Designing a nanobody against a bacterial DUF951 domain-containing protein

How can a binder cover nonpolar side chains while also satisfying the charged and polar groups beside them? That is the problem posed by this bacterial DUF951 domain-containing protein, whose site combines hydrophobic strand residues, a loop containing proline, histidine and cysteine, and flanking lysines.

Target sequence: MADKEFALNDIVEMKKPHPCGENRWKIIRMGMDIRIKCQGCDHSVMIPRREFTKKLKKVLEKAE

Starting nanobody (VHH): EVQLQESGGGLVQAGGSLRLSCAASGSLPSIYVVGWYRQAPGKQREVVAVIHSDGSTWYVDSVKGRFTISRDNAKNTVYLQMNSLKPEDTAVYYCNVFDLRIQEDVEWGKGTLVTVSS

Computed backbone of the complex, before any changes:
């Protein structure tokens, strides 16, 4: 039962990078859905929380 | 299930142009990102350009100003216009569809060969 702690404005790494090759994503919305923004191309996507936690590899930088 | 077919590859002299097409057999939902990749002999496949459903694009630095990715939603087709070609652009070019919501590749094309002679 390890809980990967993530919060608004954290930079995270996902199991697969964005097609542009970048794998640093900023969490810009929290809730039942998580919105992440690719730091390479600025495109964002809203992912259901369950899917986000399944595909999250690690938290790279904590905002606080 | 979407299927992808590339076309437009061939042999061209340095400085020339080619236009690649990636035709999808089905609709491309807005959550899909379409990309062009290339693989030269003995090298890893590398991303060249991507286009999102909103029309925003991204290019690897080595092709900026020379290549343009575009899409025609009515034809379910994505294009790569390649200008000012160099021998280093020689590779098999693949199109790819990635699903941003589930963070997975949906499909890869079979590839089209581009050869740029000096």
């Amino acid at each position: 039962m390890a809980d990967k702690e993530f919060a608004l404005n954290d930079i995270v790494e996902m199991k697969k990078p964005h097609p542009c090759g970048e794998n640093r994503w900023k969490i810009i919305r929290m809730g039942m859905d998580i919105r992440i923004k690719c730091q390479g191309c600025d495109h964002s996507v809203m992912i259901p929380r369950r899917e986000f936690t399944k595909k999250l590899k690690k938290v790279l930088e904590k905002a606080e | 299930e979407v299927q992808l077919q590339e076309s437009g590859g061939g042999l061209v002299q340095a400085g020339g142009s080619l236009r690649l097409s990636c035709a999808a057999s089905g609709s491309l939902p807005s959550i899909y990102v379409v990309g062009w990749y290339r693989q030269a002999p003995g090298k890893q496949r590398e991303v060249v350009a991507v286009i999102h459903s909103d029309g925003s694009t991204w290019y690897v630095d080595s092709v900026k100003g020379r290549f343009t990715i575009s899409r025609d939603n009515a034809k379910n087709t994505v294009y790569l216009q390649m200008n000012s070609l160099k021998p280093e652009d020689t590779a098999v070019y693949y199109c790819n569809v990635f699903d941003l919501r589930i963070q997975e590749d949906v499909e890869w094309g079979k590839g089209t060969l581009v050869t740029v002679s000096s």

Numbering is sequential along each chain and follows no antibody scheme. All structures and binding outcomes here are computer predictions, not measurements.

At the start, the binder meets the target's His18–Cys20 loop with CDR1, CDR2 and framework residues, while CDR3 reaches across the strands to target Lys55. Each variant is made from, and compared with, the best design so far, called the incumbent.

1. What does p.Ile31Glu/p.Gln103Leu do to the starting design? Prediction: The pair is predicted to boost binding greatly. In CDR3, Gln103 lies against target Met14, Ile47 and Lys55; leucine keeps the first two and trades Lys55 for Trp25, while binder Glu104 gains packing against Lys55. In CDR1, Ile31 only grazes target Val45, and Glu31 has no stable contact. A nonpolar leucine plausibly suits the hydrophobic patch better than an amide, though neither edit is tested alone. Both carry forward into the new incumbent.

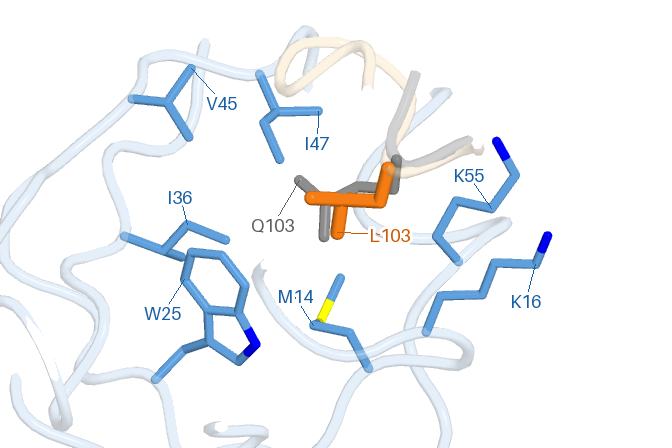
The p.Gln103Leu edit, with the old side chain gray, the new one orange, and target residues including Met14, Trp25 and Ile47 blue. These views use one predicted model apiece and draw its polar contacts as dashes; the description keeps to bonds found in a majority of the models.

2. How does CDR3 respond to p.Phe98Ser/p.Glu104Val? Prediction: Binding is predicted to diminish sharply. In the incumbent, Phe98 rests on target Pro19 and Glu104 forms a salt bridge with target Lys55. The variant cannot be placed reliably, so its contacts are unknown, but removing the ring, the charge or both could account for the loss.

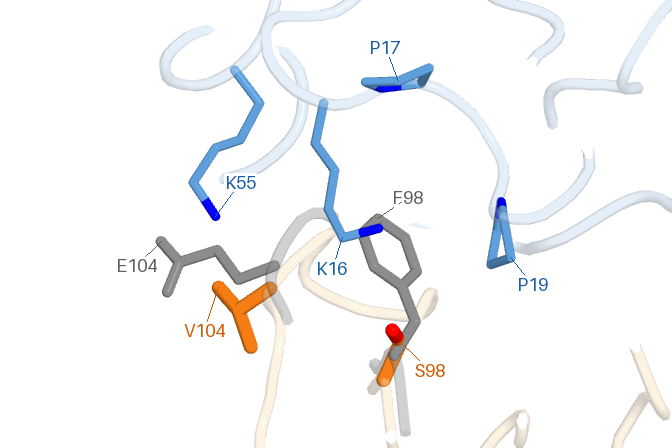
The p.Phe98Ser/p.Glu104Val edits beside target Lys16, Pro19 and Lys55.

3. What follows from p.Arg101Gln/p.Leu103Ala, also in CDR3? Prediction: These edits are predicted to diminish binding greatly. Arg101 normally leans on target Pro48, and Leu103 on target Met14, Trp25 and Ile47. No dependable bound arrangement emerges. Alanine may be too short to cover that patch, although its effect cannot be separated from the glutamine's.

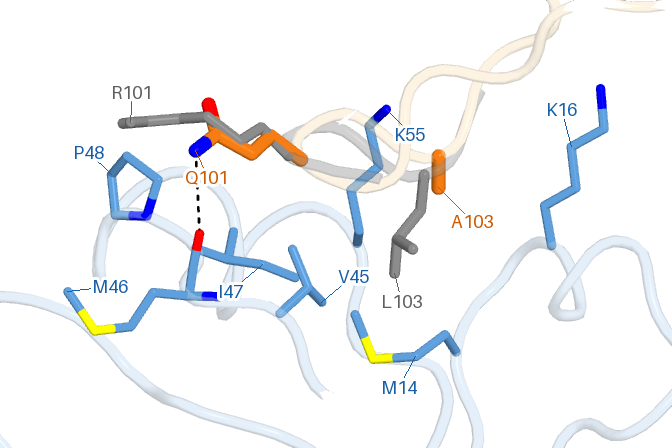
The p.Arg101Gln/p.Leu103Ala edits near target Met14, Ile47 and Pro48.

4. How does p.Val33Ile/p.Trp58Thr fare? Prediction: Modelled binding diminishes steeply. The incumbent's Val33, in CDR1, touches target Pro19, while Trp58, in CDR2, covers target Cys20 and Cys41. The variant's position is uncertain. Threonine offers much less surface than an indole, and isoleucine adds bulk beside the proline; either could contribute.

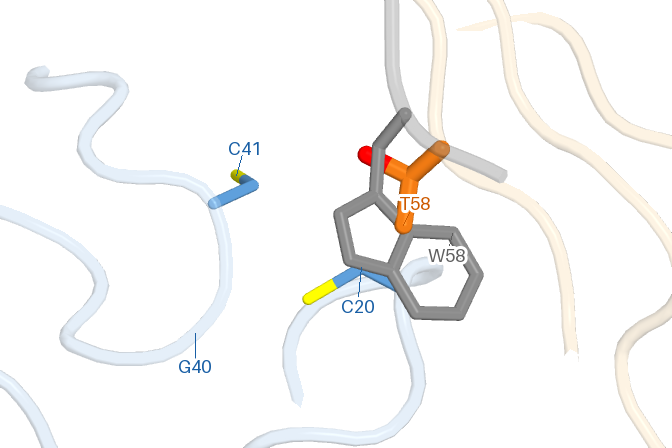
The p.Trp58Thr edit with target Cys20, Gly40 and Cys41.

5. What is the effect of p.Leu103Tyr alone? Prediction: This edit is predicted to diminish binding severely. Leucine sits against target Met14, Trp25 and Ile47, whereas the tyrosine variant yields no trustworthy complex. A larger, rigid ring with a polar hydroxyl probably fits this hydrophobic patch poorly.

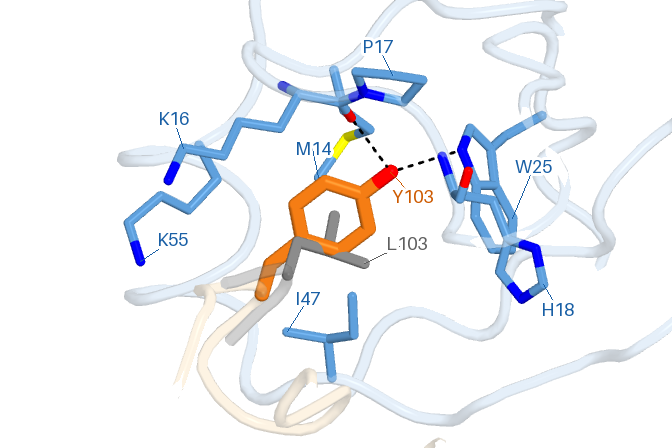
The p.Leu103Tyr edit among target Met14, Trp25 and Ile47.

6. What happens with p.Arg101Lys? Prediction: Binding is predicted to stay about the same. Arginine packs against target Pro48, while lysine only brushes target Val45, Met46, Ile47, Pro48 and Glu51. Arginine's particular packing therefore seems dispensable, at least when another long, positive side chain replaces it. The incumbent keeps Arg101.

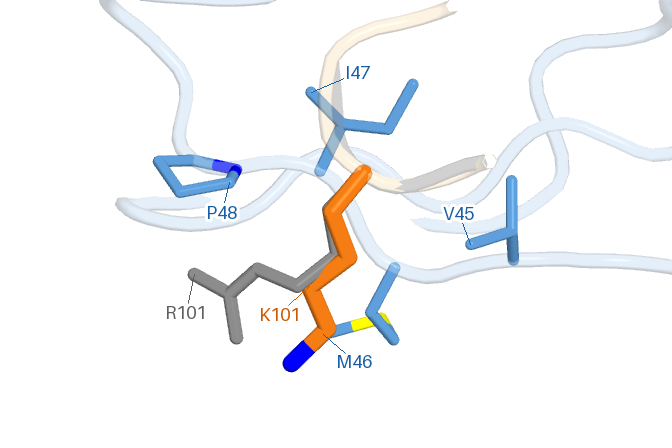
The p.Arg101Lys edit alongside target Val45, Met46, Ile47 and Pro48.

7. Where does p.Leu103Pro/p.Asp105Ala leave the design? Prediction: Its computed binding is greatly diminished. The edits remove both the leucine on the target's hydrophobic patch and the CDR3 carboxylate that pairs with target Lys16. Proline also restricts the backbone and may reshape the loop. With no reliable structure for the variant, these explanations remain inferences.

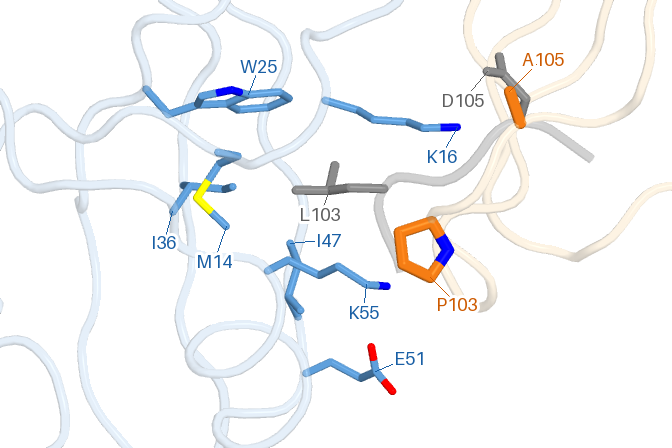
The p.Leu103Pro/p.Asp105Ala variant laid onto the incumbent's pose, near target Met14, Lys16, Trp25 and Ile47.

8. What does p.Val50Trp do in CDR2? Prediction: It is predicted to diminish binding by a wide margin. Valine contacts target Pro19; tryptophan also reaches target His18, Cys20, Cys41 and His43, but binder His52 loses its hydrogen bond to His18. The bulky ring probably disturbs its neighbour's fit, so touching more of the target need not help.

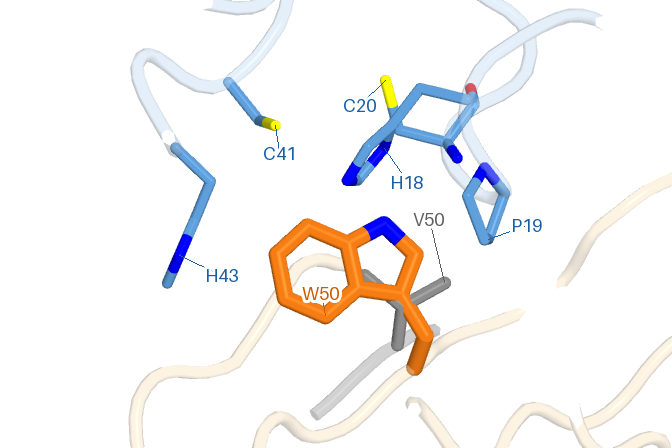
The p.Val50Trp edit with target His18, Pro19, Cys20, Cys41 and His43.

9. How does p.Ser56Thr/p.Phe98Trp compare with the incumbent? Prediction: Binding is expected to diminish greatly. Ser56, in CDR2, hardly meets target His43, whereas Phe98 lies on target Pro19. The new contacts cannot be assigned with confidence. Crowding of the target loop by the larger indole is plausible, but the threonine may share responsibility.

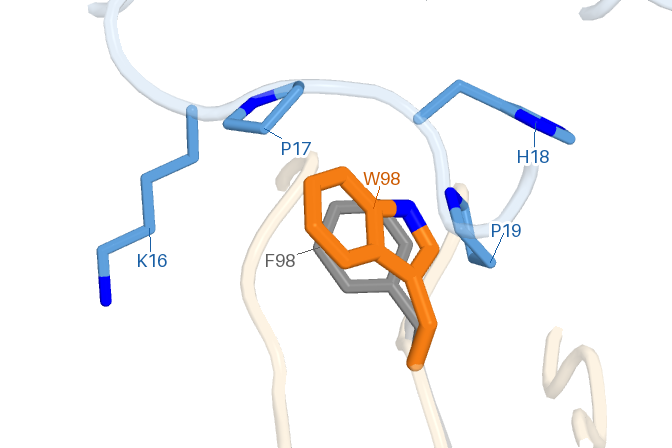
The p.Phe98Trp edit beside target Lys16, Pro17, His18 and Pro19.

10. What comes of p.Asp105Tyr? Prediction: On its own, this edit is predicted to diminish binding sharply. Aspartate forms a salt bridge with target Lys16, which neutral tyrosine cannot reproduce, and the variant has no well-defined placement. The lost charge is a likely cause, though the added bulk may matter too.

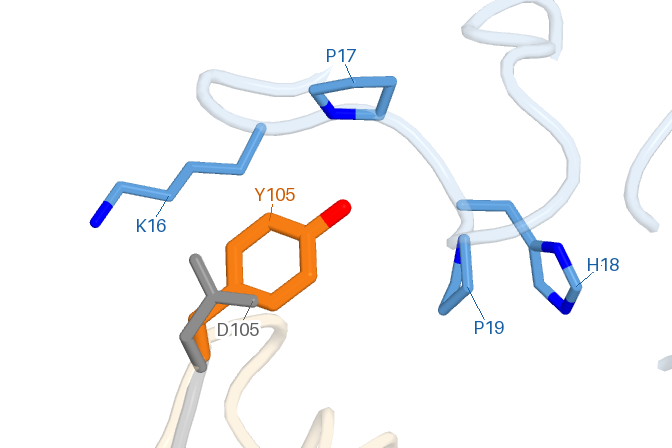
The p.Asp105Tyr edit near target Lys16 through Pro19.

11. What is expected of p.Val33Ile/p.Arg101Trp? Prediction: Together they greatly diminish modelled binding. Ile33 keeps target Pro19 and adds His18, and Trp101 still meets target Pro48. Elsewhere, binder His52 switches its hydrogen bond from target His18 to His43, binder Leu100 gains contact with His43, and binder Leu103 loses target Trp25. The interface appears to shift at both the loop and the hydrophobic patch, but which edit drives this is unresolved.

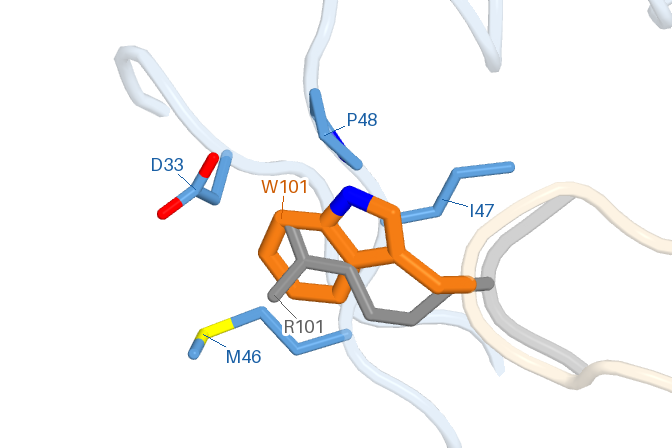
The p.Arg101Trp edit with target Asp33, Met46, Ile47 and Pro48.

12. What results from p.Leu103Met/p.Glu104Asp? Prediction: The variant is predicted to diminish binding, though less drastically than the earlier losses. Methionine retains leucine's partners and adds target Lys55. Position 104, however, moves its packing and salt bridge from Lys55 to target Lys16. The shorter aspartate may reach Lys55 poorly, or flexible methionine may cost more to hold still.

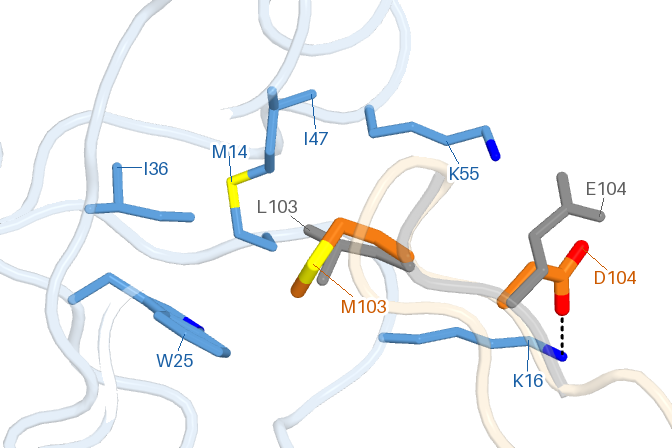
The p.Leu103Met/p.Glu104Asp edits among target Met14, Lys16, Trp25 and Lys55.

13. How does the design respond to p.Ser56Asn/p.Leu100Ser? Prediction: Computed binding diminishes greatly. Position 56 still skims target His43, and position 100, in CDR3, still contacts target Val45, so the contacts do not explain the result. One possibility is that small, polar serine buries the valine less effectively than leucine does.

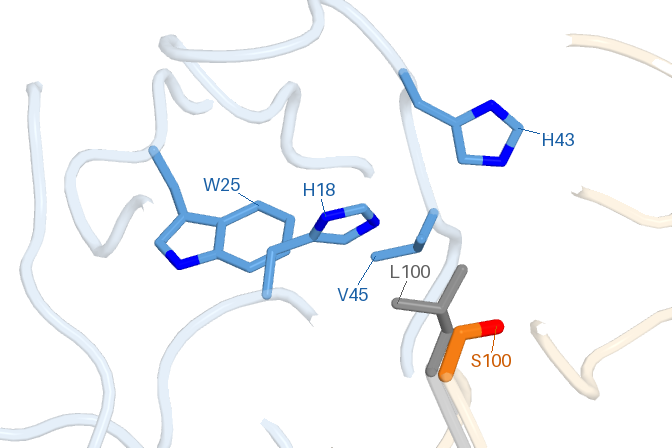
The p.Leu100Ser edit near target His18, Trp25, His43 and Val45.

14. What about p.His52Tyr/p.Trp58Tyr in CDR2? Prediction: These aromatic exchanges are predicted to diminish binding strongly. Like histidine, Tyr52 hydrogen-bonds to target His18 and lies against His18 and His43. Tyr58 keeps tryptophan's contacts with target Cys20 and Cys41, and binder Leu100 gains target Pro19. Nothing in these contacts accounts for the loss, though ring size and shape may matter.

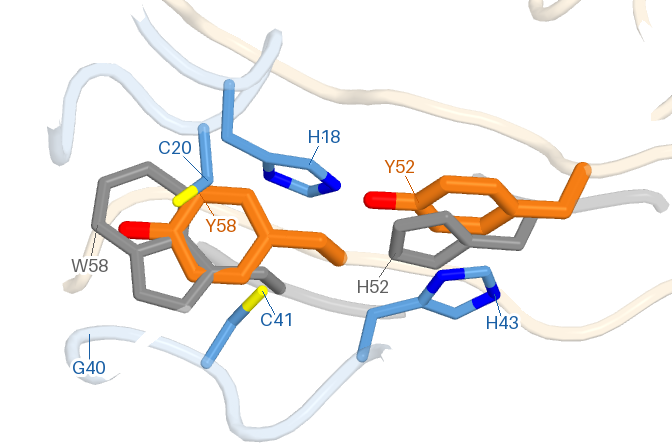
The p.His52Tyr/p.Trp58Tyr edits with target His18, Cys20, Cys41 and His43.

15. What does p.Gly55Asp do in the same loop? Prediction: It is predicted to boost binding. Neither glycine nor aspartate holds a steady contact with the target, although binder Glu31 now settles against target Val45. Any benefit seems indirect, perhaps through a less flexible CDR2 or a more negative binder facing a lysine-bearing site. Asp55 carries forward into the new incumbent.

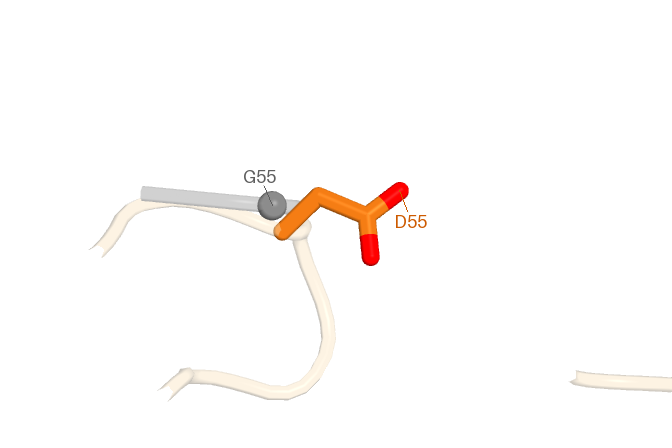
The p.Gly55Asp edit, with no target residue close enough to be drawn.

16. How does p.Phe98Ile/p.Leu100Phe affect this incumbent? Prediction: Binding is predicted to diminish greatly. Before the edits, Phe98 rests on target Lys16 and Pro19, and Leu100 on target Val45; afterwards, no convincing placement is found. Both positions remain hydrophobic, which suggests that shape matters at one or both.

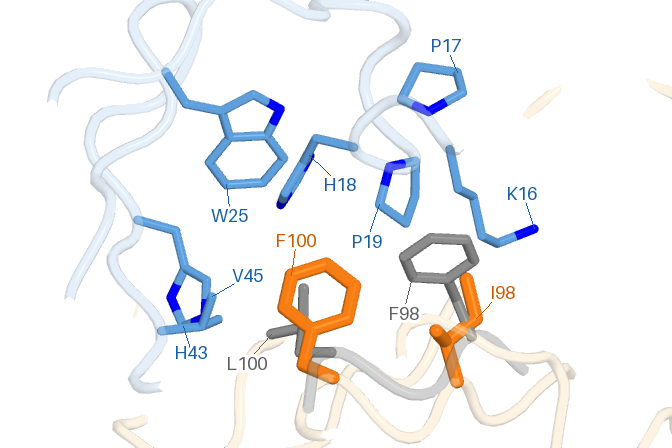
The p.Phe98Ile/p.Leu100Phe edits beside target Lys16, Pro19 and Val45.

The best design overall is variant 15, which carries p.Ile31Glu/p.Gly55Asp/p.Gln103Leu. Its interface is modelled with confidence, and its edits are predicted to boost binding greatly over the start.

Final sequence: EVQLQESGGGLVQAGGSLRLSCAASGSLPSEYVVGWYRQAPGKQREVVAVIHSDDSTWYVDSVKGRFTISRDNAKNTVYLQMNSLKPEDTAVYYCNVFDLRILEDVEWGKGTLVTVSS

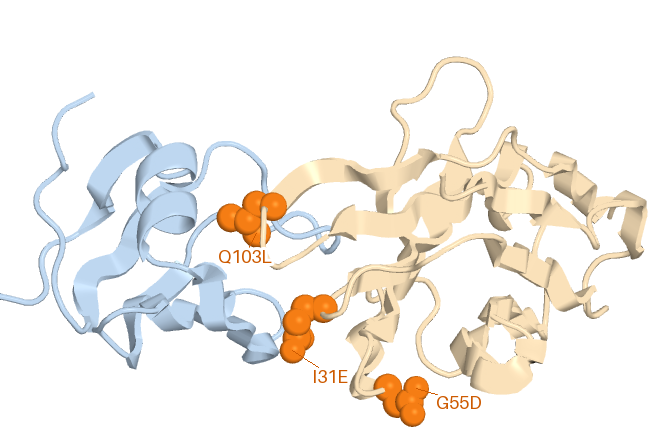
The whole final complex, with the target pale blue, the binder pale orange and the side chains that differ from the start as orange spheres.

What does this target want from a binder? At its hydrophobic strands, the predictions favor medium-sized aliphatic side chains: binder Leu103 against target Met14, Trp25 and Ile47, and binder Leu100 against target Val45. Beside them, they favor acids, with binder Glu104 paired to target Lys55 and binder Asp105 to target Lys16. Binder Ile102 adds packing against target Glu51 and a backbone hydrogen bond to Lys55. Binder Arg101 meets target Pro48 and, in the final design, hydrogen-bonds to the backbone of target Met46, although lysine does about as well where tested.

Around the target's loops, the predictions favor the original shapes. Binder Val33, Val50 and Phe98 surround target Pro19, binder His52 hydrogen-bonds to target His18, and binder Trp58 covers target Cys20 and Cys41. The unedited framework residues Tyr37 and Val47 contact the Pro19 backbone and Cys20, respectively. Away from direct contact, aspartate is favored over glycine at binder position 55.

The clearest things to avoid, each tested alone, are tryptophan at binder position 50 and tyrosine at 103 or 105. Paired edits also argue, less specifically, against shrinking the hydrophobic contact residues or exchanging their rings. Overall, the predictions favor close nonpolar fit and well-placed charges over added bulk.